# Mutating a minibinder against a Mycolicibacterium DUF3303 protein

The target is a DUF3303 domain-containing protein from Mycolicibacterium.

Target sequence: MKYLVSWTYRLTGSAQENEASLRRGLAVYSKWTLPETTTYHQFLARLDGSGGAAVIETDNPADITETAGKFAFMLDYQVVPVVDIADGIQAMIAGIDFLESVP

Starting binder sequence: MSEEERENQEIAMEAAERLAEIADETEDAGIRLLLLQSAVSIAMVARMIGMSLDQLERYLRGLAEIIRSLGHPEVAEKVEELIEKARERARRSH

Co-folded model of the target and the binder:
Amino acid sequence: MKYLVSWTYRLTGSAQENEASLRRGLAVYSKWTLPETTTYHQFLARLDGSGGAAVIETDNPADITETAGKFAFMLDYQVVPVVDIADGIQAMIAGIDFLESVP
Amino acid sequence: MSEEERENQEIAMEAAERLAEIADETEDAGIRLLLLQSAVSIAMVARMIGMSLDQLERYLRGLAEIIRSLGHPEVAEKVEELIEKARERARRSH
Repeated sequence: MKYLVSWTYRLTGSAQENEASLRRGLAVYSKWTLPETTTYHQFLARLDGSGGAAVIETDNPADITETAGKFAFMLDYQVVPVVDIADGIQAMIAGIDFLESVP
Repeated sequence: MSEEERENQEIAMEAAERLAEIADETEDAGIRLLLLQSAVSIAMVARMIGMSLDQLERYLRGLAEIIRSLGHPEVAEKVEELIEKARERARRSH
């Protein structure tokens, strides 16, 4: 199943606090490995430099929560389940057809 | 993941750690943050999608050019040295 994941940096503290958060983030990445069940389809940077987004695919969405926990001190995460737009349109049409079939 | 991809990831992670060390030696707060953000960016890309040695070199060269344009050529030289260290480590692994 596909998920739209976005994150923003929470670097709103003093310079010292922001530097400490970045160093801690580097330490986390030094030990982090991508879960074998996760595929990245898109990996995007926000033009304002405040964060990024990815379209990922996994059969184990708990991996997303685990990753969010590892970076929670530095990143605010948002996770939205998504489907390809063609599939979304067909599902919407099926729902409308059902609604219209109710007397 | 291939053995070469694993080695390239470790080389990129070492470069990121060395950027943080350069930040420790840098008094200018803006340059310190730029170096630390660059270190995190390298680490993120290396761990999430992989980073080839060519990509790492281009990133470090671009970073050094930015730092030099901001008036810190001594820091830029330290960053450029990381390129040679990465190449040397890659040769020893093969």

All structures and binding effects described here are predicted by computation, not measured in the laboratory.

## 1. p.Ala15Val/p.Ile49Ser

With p.Ala15Val/p.Ile49Ser, predicted binding is essentially unchanged from the parent sequence, meaning the best design so far, here the starting binder. Binder position 15, in helix 1, makes no lasting target contact as either residue. In helix 2, Ile49 rests against target Tyr40 and Phe43, while the smaller serine reaches only Phe43. The pair of mutations is tolerated but not kept.

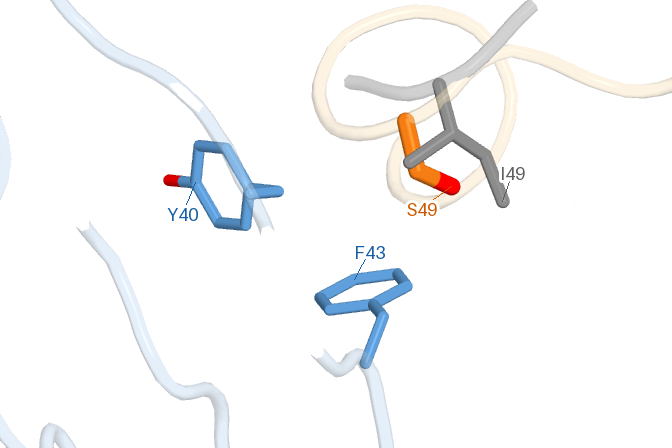
The p.Ile49Ser site beside target Tyr40 and Phe43, with the old side chain gray, the new one orange and target residues blue. The close-ups each come from a single predicted structure, whose polar contacts are dashed; the text follows the consensus of the predictions, so the two can differ.

## 2. p.Arg32Gln/p.Leu36Phe

Predicted affinity falls with p.Arg32Gln/p.Leu36Phe. In the parent's helix 2, Arg32 forms a salt bridge with target Glu19, though it also lies near the like-charged target Arg23. Binder Leu36 nestles against target Glu19, Leu22 and Arg23. The variant cannot be placed reliably on the target. Glutamine removes a charge and phenylalanine adds bulk, but this variant cannot separate their effects.

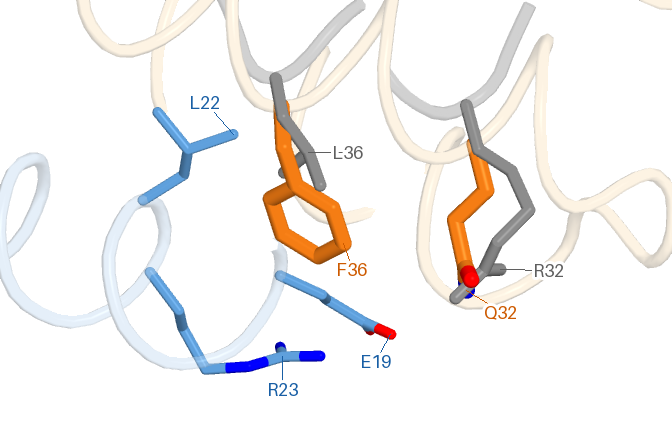
The p.Arg32Gln/p.Leu36Phe sites with target Glu19, Leu22 and Arg23.

## 3. p.Arg47Gln

The mutation p.Arg47Gln leaves predicted binding about the same. Binder Arg47, in helix 2, lies along target Tyr29, Ser30 and Trp32 and hydrogen-bonds to their backbone. The shorter, neutral glutamine keeps its contact and backbone bond only with Tyr29. Arginine's fuller network therefore seems dispensable, but the parent sequence stands.

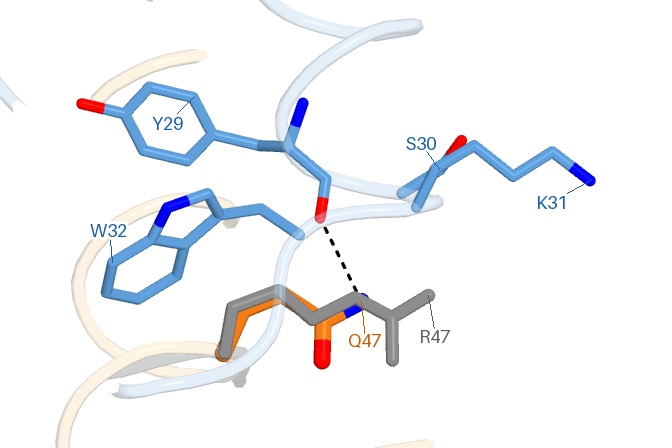
The p.Arg47Gln site with target Tyr29, Ser30, Lys31 and Trp32.

## 4. p.Ala20Phe

The calculation disfavors p.Ala20Phe. Ala20, in binder helix 1, only grazes target Arg23 and Leu26, which might suggest a gap to fill. With phenylalanine, however, no dependable binding arrangement emerges. The space may be too narrow for an aromatic ring.

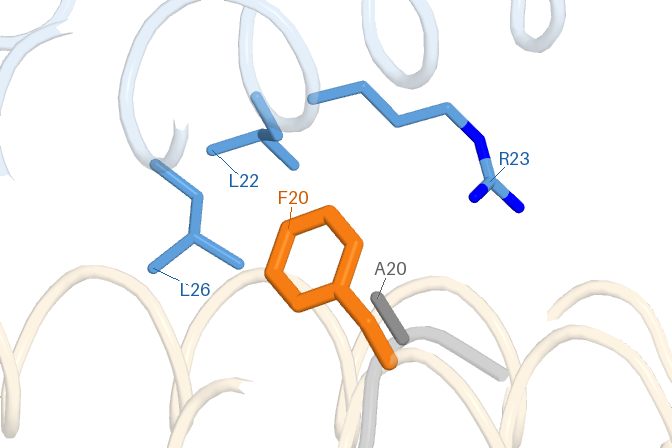
The p.Ala20Phe site with target Leu22, Arg23 and Leu26.

## 5. p.Ala43Phe

Predicted affinity falls sharply with p.Ala43Phe. The methyl group of Ala43, in binder helix 2, sits directly against target Tyr29, and the variant yields no trustworthy complex. Where so small a side chain already reaches the target, a large ring probably forces the surfaces apart.

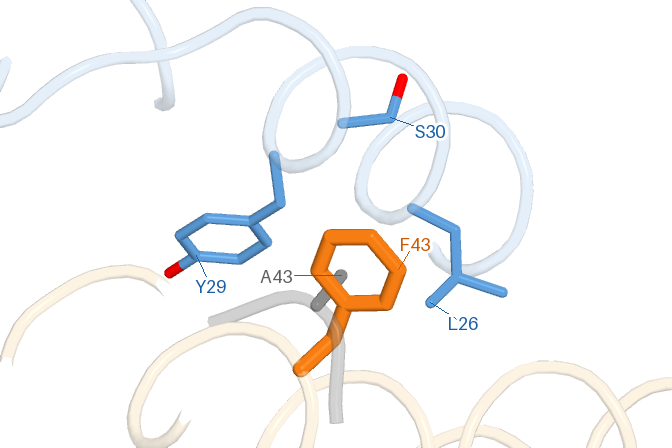
The p.Ala43Phe site with target Leu26, Tyr29 and Ser30.

## 6. p.Val40Lys

For p.Val40Lys, predicted binding is reduced. Val40, midway along binder helix 2, fits against a hydrophobic patch formed by target Leu22, Leu26 and Tyr29. The lysine variant has no well-defined position on the target. A likely reason is the cost of taking a charged group out of water and burying it without an acidic partner.

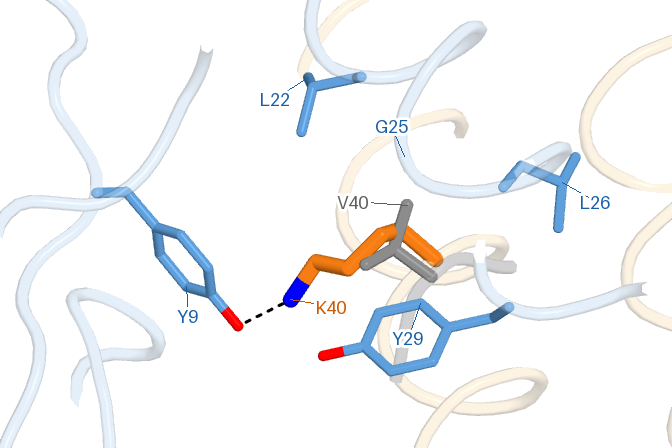
The p.Val40Lys site with target Tyr9, Leu22, Leu26 and Tyr29.

## 7. p.Arg47Asn

Predicted affinity holds roughly steady with p.Arg47Asn. Asparagine at binder position 47 makes none of arginine's backbone hydrogen bonds and touches only target Trp32. As with glutamine, losing these bonds costs little, perhaps because water can satisfy the same backbone groups. The parent retains arginine.

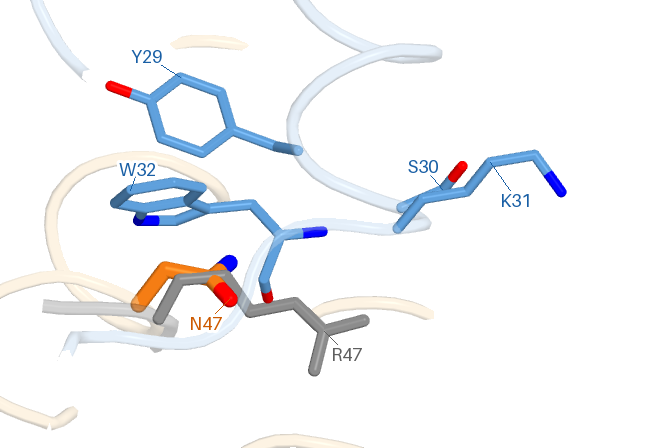
The p.Arg47Asn site with target Tyr29, Ser30, Lys31 and Trp32.

## 8. p.Arg47Lys

With p.Arg47Lys, predicted binding is improved. Binder Lys47 preserves the hydrogen bonds to the backbone of target Tyr29, Ser30 and Trp32, and lies against the latter two. Elsewhere, binder Arg32 is no longer close to target Arg23.

The bonds alone cannot explain the gain, since arginine makes them too and asparagine manages without them. Lysine's slimmer tip may fit better, or relief of the distant repulsion may help. This variant becomes the parent sequence.

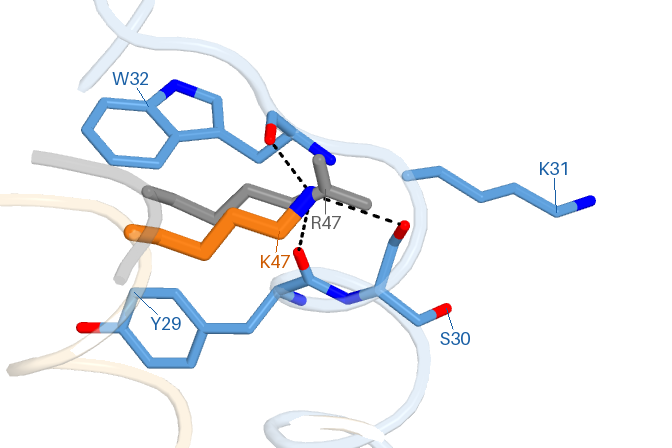
The p.Arg47Lys site with target Tyr29, Ser30, Lys31 and Trp32.

## 9. p.Glu17Phe

Predicted affinity rises with p.Glu17Phe. Glu17, in binder helix 1, makes only glancing contact with target Leu26 and Ser30, whereas phenylalanine settles against both. A carboxylate is a poor partner for leucine, and the ring probably helps by shielding that nonpolar surface from water. Phe17 joins Lys47 in the parent sequence.

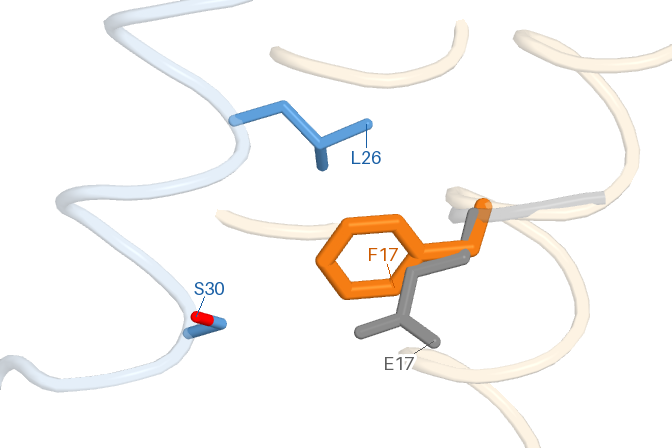
The p.Glu17Phe site with target Leu26 and Ser30.

## 10. p.Ala20Ile

The mutation p.Ala20Ile is disfavored by the calculation. Isoleucine makes real contact with target Leu26, which alanine only brushes. However, binder Arg32 loses its close fit against target Glu19 and returns to the vicinity of target Arg23. Together with variant 4, this suggests that extra bulk at binder position 20 disturbs how the helices sit, even when it adds a contact.

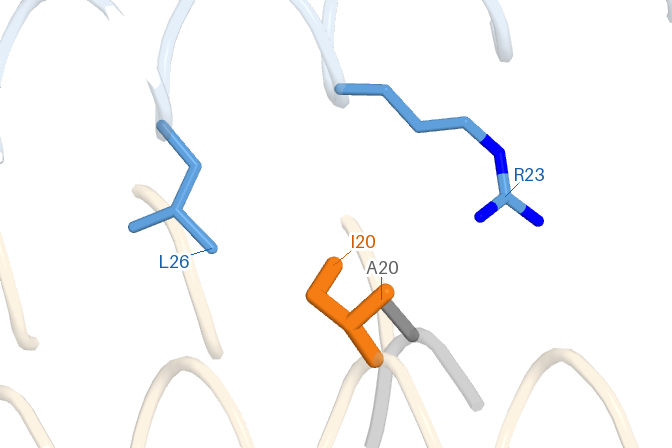
The p.Ala20Ile site with target Arg23 and Leu26.

## 11. p.Asp24Glu/p.Leu33Asp

Predicted binding is reduced by p.Asp24Glu/p.Leu33Asp. Asp24, in binder helix 1, forms a salt bridge with target Arg23, which the longer glutamate fails to keep despite having the same charge. Binder position 33, in helix 2, remains at the fringe of target Leu22 but now carries a charge, and binder Arg32 again approaches target Arg23. The lost bridge is a plausible cause, though either mutation could contribute.

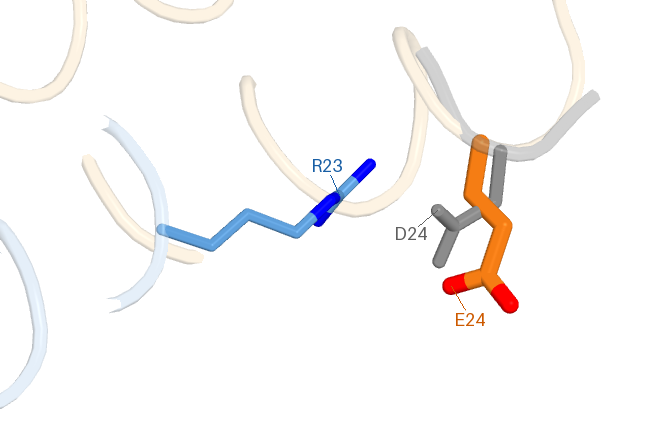
The p.Asp24Glu site with target Arg23.

## 12. p.Ala16Val

With p.Ala16Val, predicted affinity falls. Both residues, in binder helix 1, merely skim target Leu26, so the changes appear elsewhere. Binder Phe17 loses its hold on Leu26, binder Arg32 nears target Arg23, and binder Leu33 gains contact with target Asn18 and Glu19. Valine's branched side chain may shift the helix enough to undo the useful fit of Phe17.

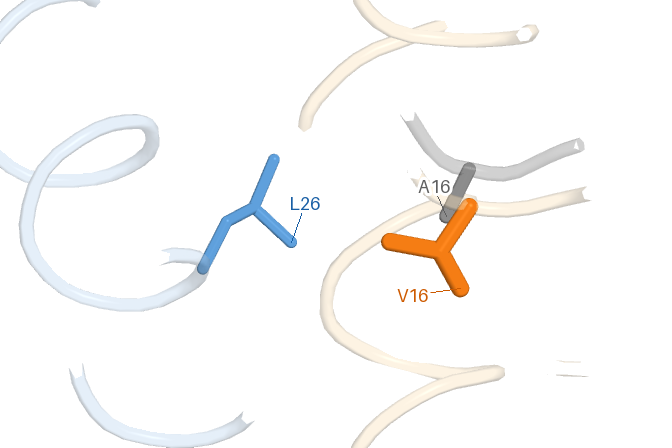
The p.Ala16Val site with target Leu26.

## 13. p.Ala16Gly/p.Ala39Val

The calculation strongly disfavors p.Ala16Gly/p.Ala39Val. These binder alanines, in helices 1 and 2 respectively, both lie at the edge of target Leu26, and the variant gives no credible docked structure. Glycine tends to destabilize helices, while valine could crowd a tight space. Either or both might be responsible.

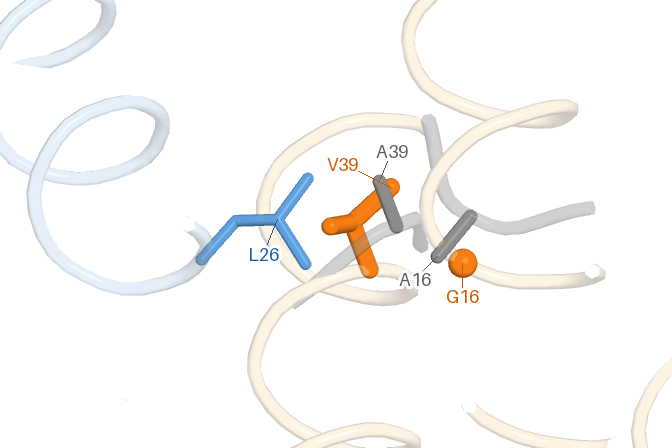
The p.Ala16Gly/p.Ala39Val sites with target Leu26.

## 14. p.Leu36Phe

On its own, p.Leu36Phe leaves predicted binding effectively unchanged and is not kept. Phenylalanine meets the same target residues as leucine: Glu19, Leu22 and Arg23. Binder Gln37 also gains contact with target Leu11, and binder Val40 with target Tyr9 and Met74, without net benefit. This tolerance points toward the loss of binder Arg32 as the problem in variant 2, although the parent sequence has changed since then.

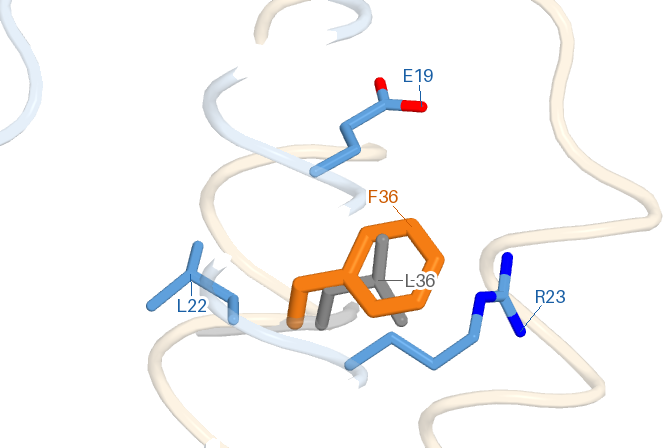
The p.Leu36Phe site with target Glu19, Leu22 and Arg23.

## 15. p.Ser41Asn/p.Met48His

The pair p.Ser41Asn/p.Met48His is favored by the calculation. Both sites lie in binder helix 2. Ser41 has no stable target contact, and asparagine just reaches target Tyr9. Met48 lies against target Trp7, Trp32 and Phe43. Histidine gives up Trp7, sits among target Tyr29, Trp32, Tyr40 and Phe43, and hydrogen-bonds to both tyrosines.

Nearby, binder Gln37 gains contact and a hydrogen bond with target Tyr9, and binder Ile49 regains target Tyr40. In exchange, binder Val40 loses target Tyr29 and binder Lys47 lets go of target Ser30. A polar ring seems well suited to an aromatic pocket bearing hydroxyl groups, but neither mutation is tested alone. Both enter the parent sequence.

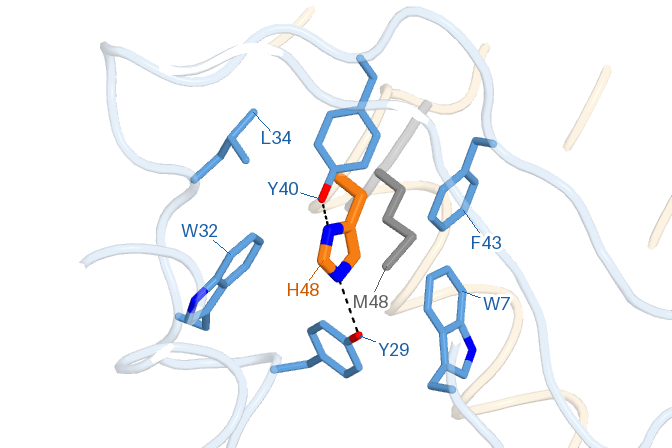
The p.Met48His site with target Trp7, Tyr29, Trp32, Tyr40 and Phe43.

## 16. p.Ala43Gly/p.Val45Tyr

Predicted affinity falls for p.Ala43Gly/p.Val45Tyr. Glycine removes the methyl group that meets target Tyr29 and may loosen binder helix 2. Further along that helix, tyrosine touches target Phe43 as lightly as valine does. Hydrogen bonds appear from binder Asn41 to target Tyr9 and from binder Lys47 to the backbone of target Ser30, but they do not offset the overall loss, which cannot be assigned to one mutation.

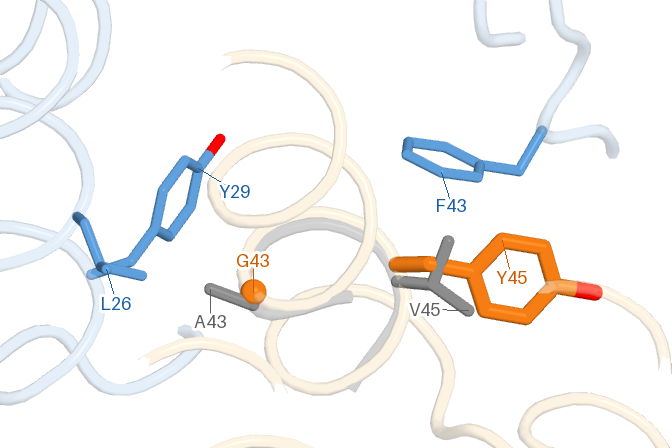
The p.Ala43Gly/p.Val45Tyr sites with target Leu26, Tyr29 and Phe43.

## 17. p.Val45Tyr/p.Asp54Glu

With p.Val45Tyr/p.Asp54Glu, predicted binding is reduced. Binder Tyr45 now makes fuller contact with target Phe43, while position 54, in binder helix 3, stays clear of the target as either acid. These contacts do not explain the decline. Tyrosine is suspect because it also appears in variant 16, but it is never isolated.

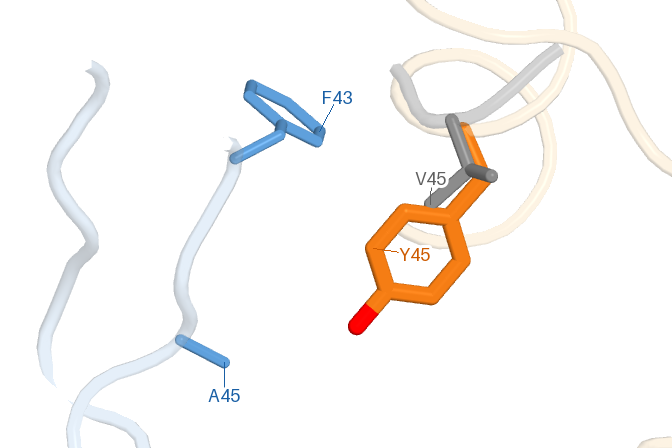
The p.Val45Tyr site with target Phe43 and Ala45.

## 18. p.Gln37Asn/p.Met51Phe

The calculation shows no clear preference for p.Gln37Asn/p.Met51Phe. The shorter Asn37, in binder helix 2, still meets target Tyr9 and Leu22 but loses glutamine's hydrogen bond to Tyr9. Binder Asn41 supplies one instead, which may compensate. Binder Val40 also reaches Tyr9, and binder Lys47 bonds to the backbone of target Ser30. Position 51, in a binder loop, remains outside the interface. Neither mutation is kept.

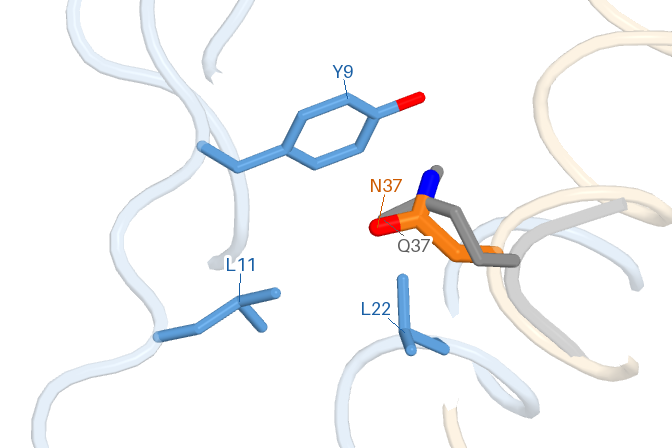
The p.Gln37Asn site with target Tyr9, Leu11 and Leu22.

## 19. p.Ala29Glu

Predicted binding is about unchanged by p.Ala29Glu. Ala29, early in binder helix 2, lightly brushes target Glu19. Glutamate instead leans on target Ala15, and binder Leu33 gains contact with target Asn18 and Glu19. These peripheral contacts appear to add little, and the parent sequence stands.

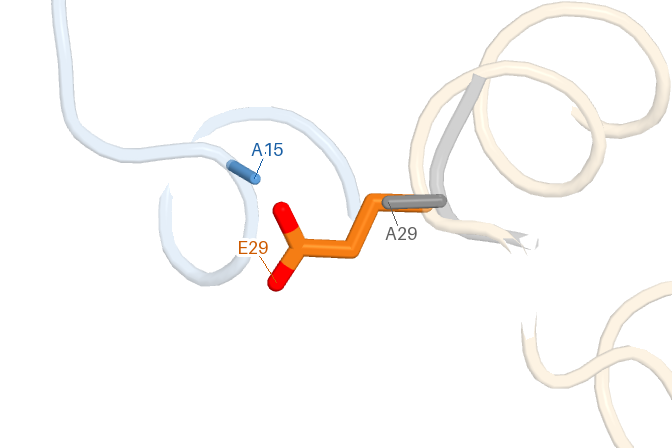
The p.Ala29Glu site with target Ala15.

## The resulting design

The best design is variant 15, which carries p.Glu17Phe/p.Ser41Asn/p.Arg47Lys/p.Met48His. Its predicted binding is greatly improved over the starting binder, and its interface is modelled with confidence.

Final binder sequence: MSEEERENQEIAMEAAFRLAEIADETEDAGIRLLLLQSAVNIAMVAKHIGMSLDQLERYLRGLAEIIRSLGHPEVAEKVEELIEKARERARRSH

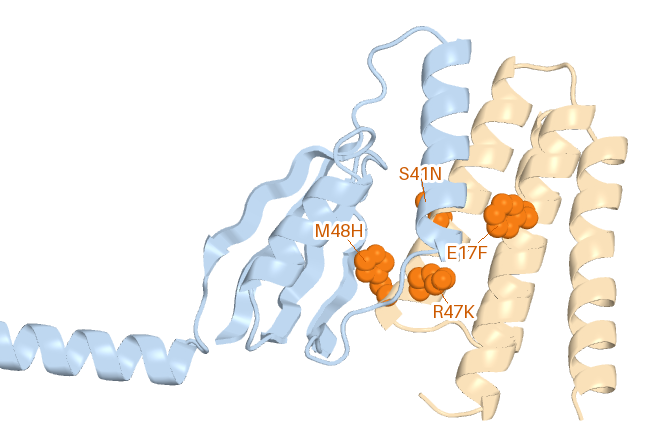
The final complex, with the target pale blue, the binder pale orange and the side chains that differ from the start as orange spheres.

## What this target wants from a binder

The predictions favor a hydrophobic face against the target helix bearing Leu22, Leu26 and Tyr29. Binder helix 2 supplies leucine or phenylalanine at position 36, valine at 40 and a small alanine at 43. From helix 1, Phe17 covers target Leu26 and Ser30, beside binder Met13.

At the target's aromatic cluster of Trp7, Tyr29, Trp32, Tyr40 and Phe43, the favored design places Met44, Ile49 and a hydrogen-bonding His48, the last introduced together with Asn41. Lysine is the best residue tried at binder position 47, where it bonds to the target backbone. An amide at binder position 37 or 41 can hydrogen-bond to target Tyr9. At the other end, the calculations favor keeping the salt bridges from binder Asp24 to target Arg23 and from binder Arg32 to target Glu19.

The predictions argue against a buried charge at binder position 40 and against enlarging the alanines at 16, 20 and 43. On evidence from paired mutations only, they also caution against glycine at 16 or 43, valine at 39 and tyrosine at 45. Extra contacts alone do not ensure higher predicted affinity: a side chain has to suit its patch of target without displacing its neighbors.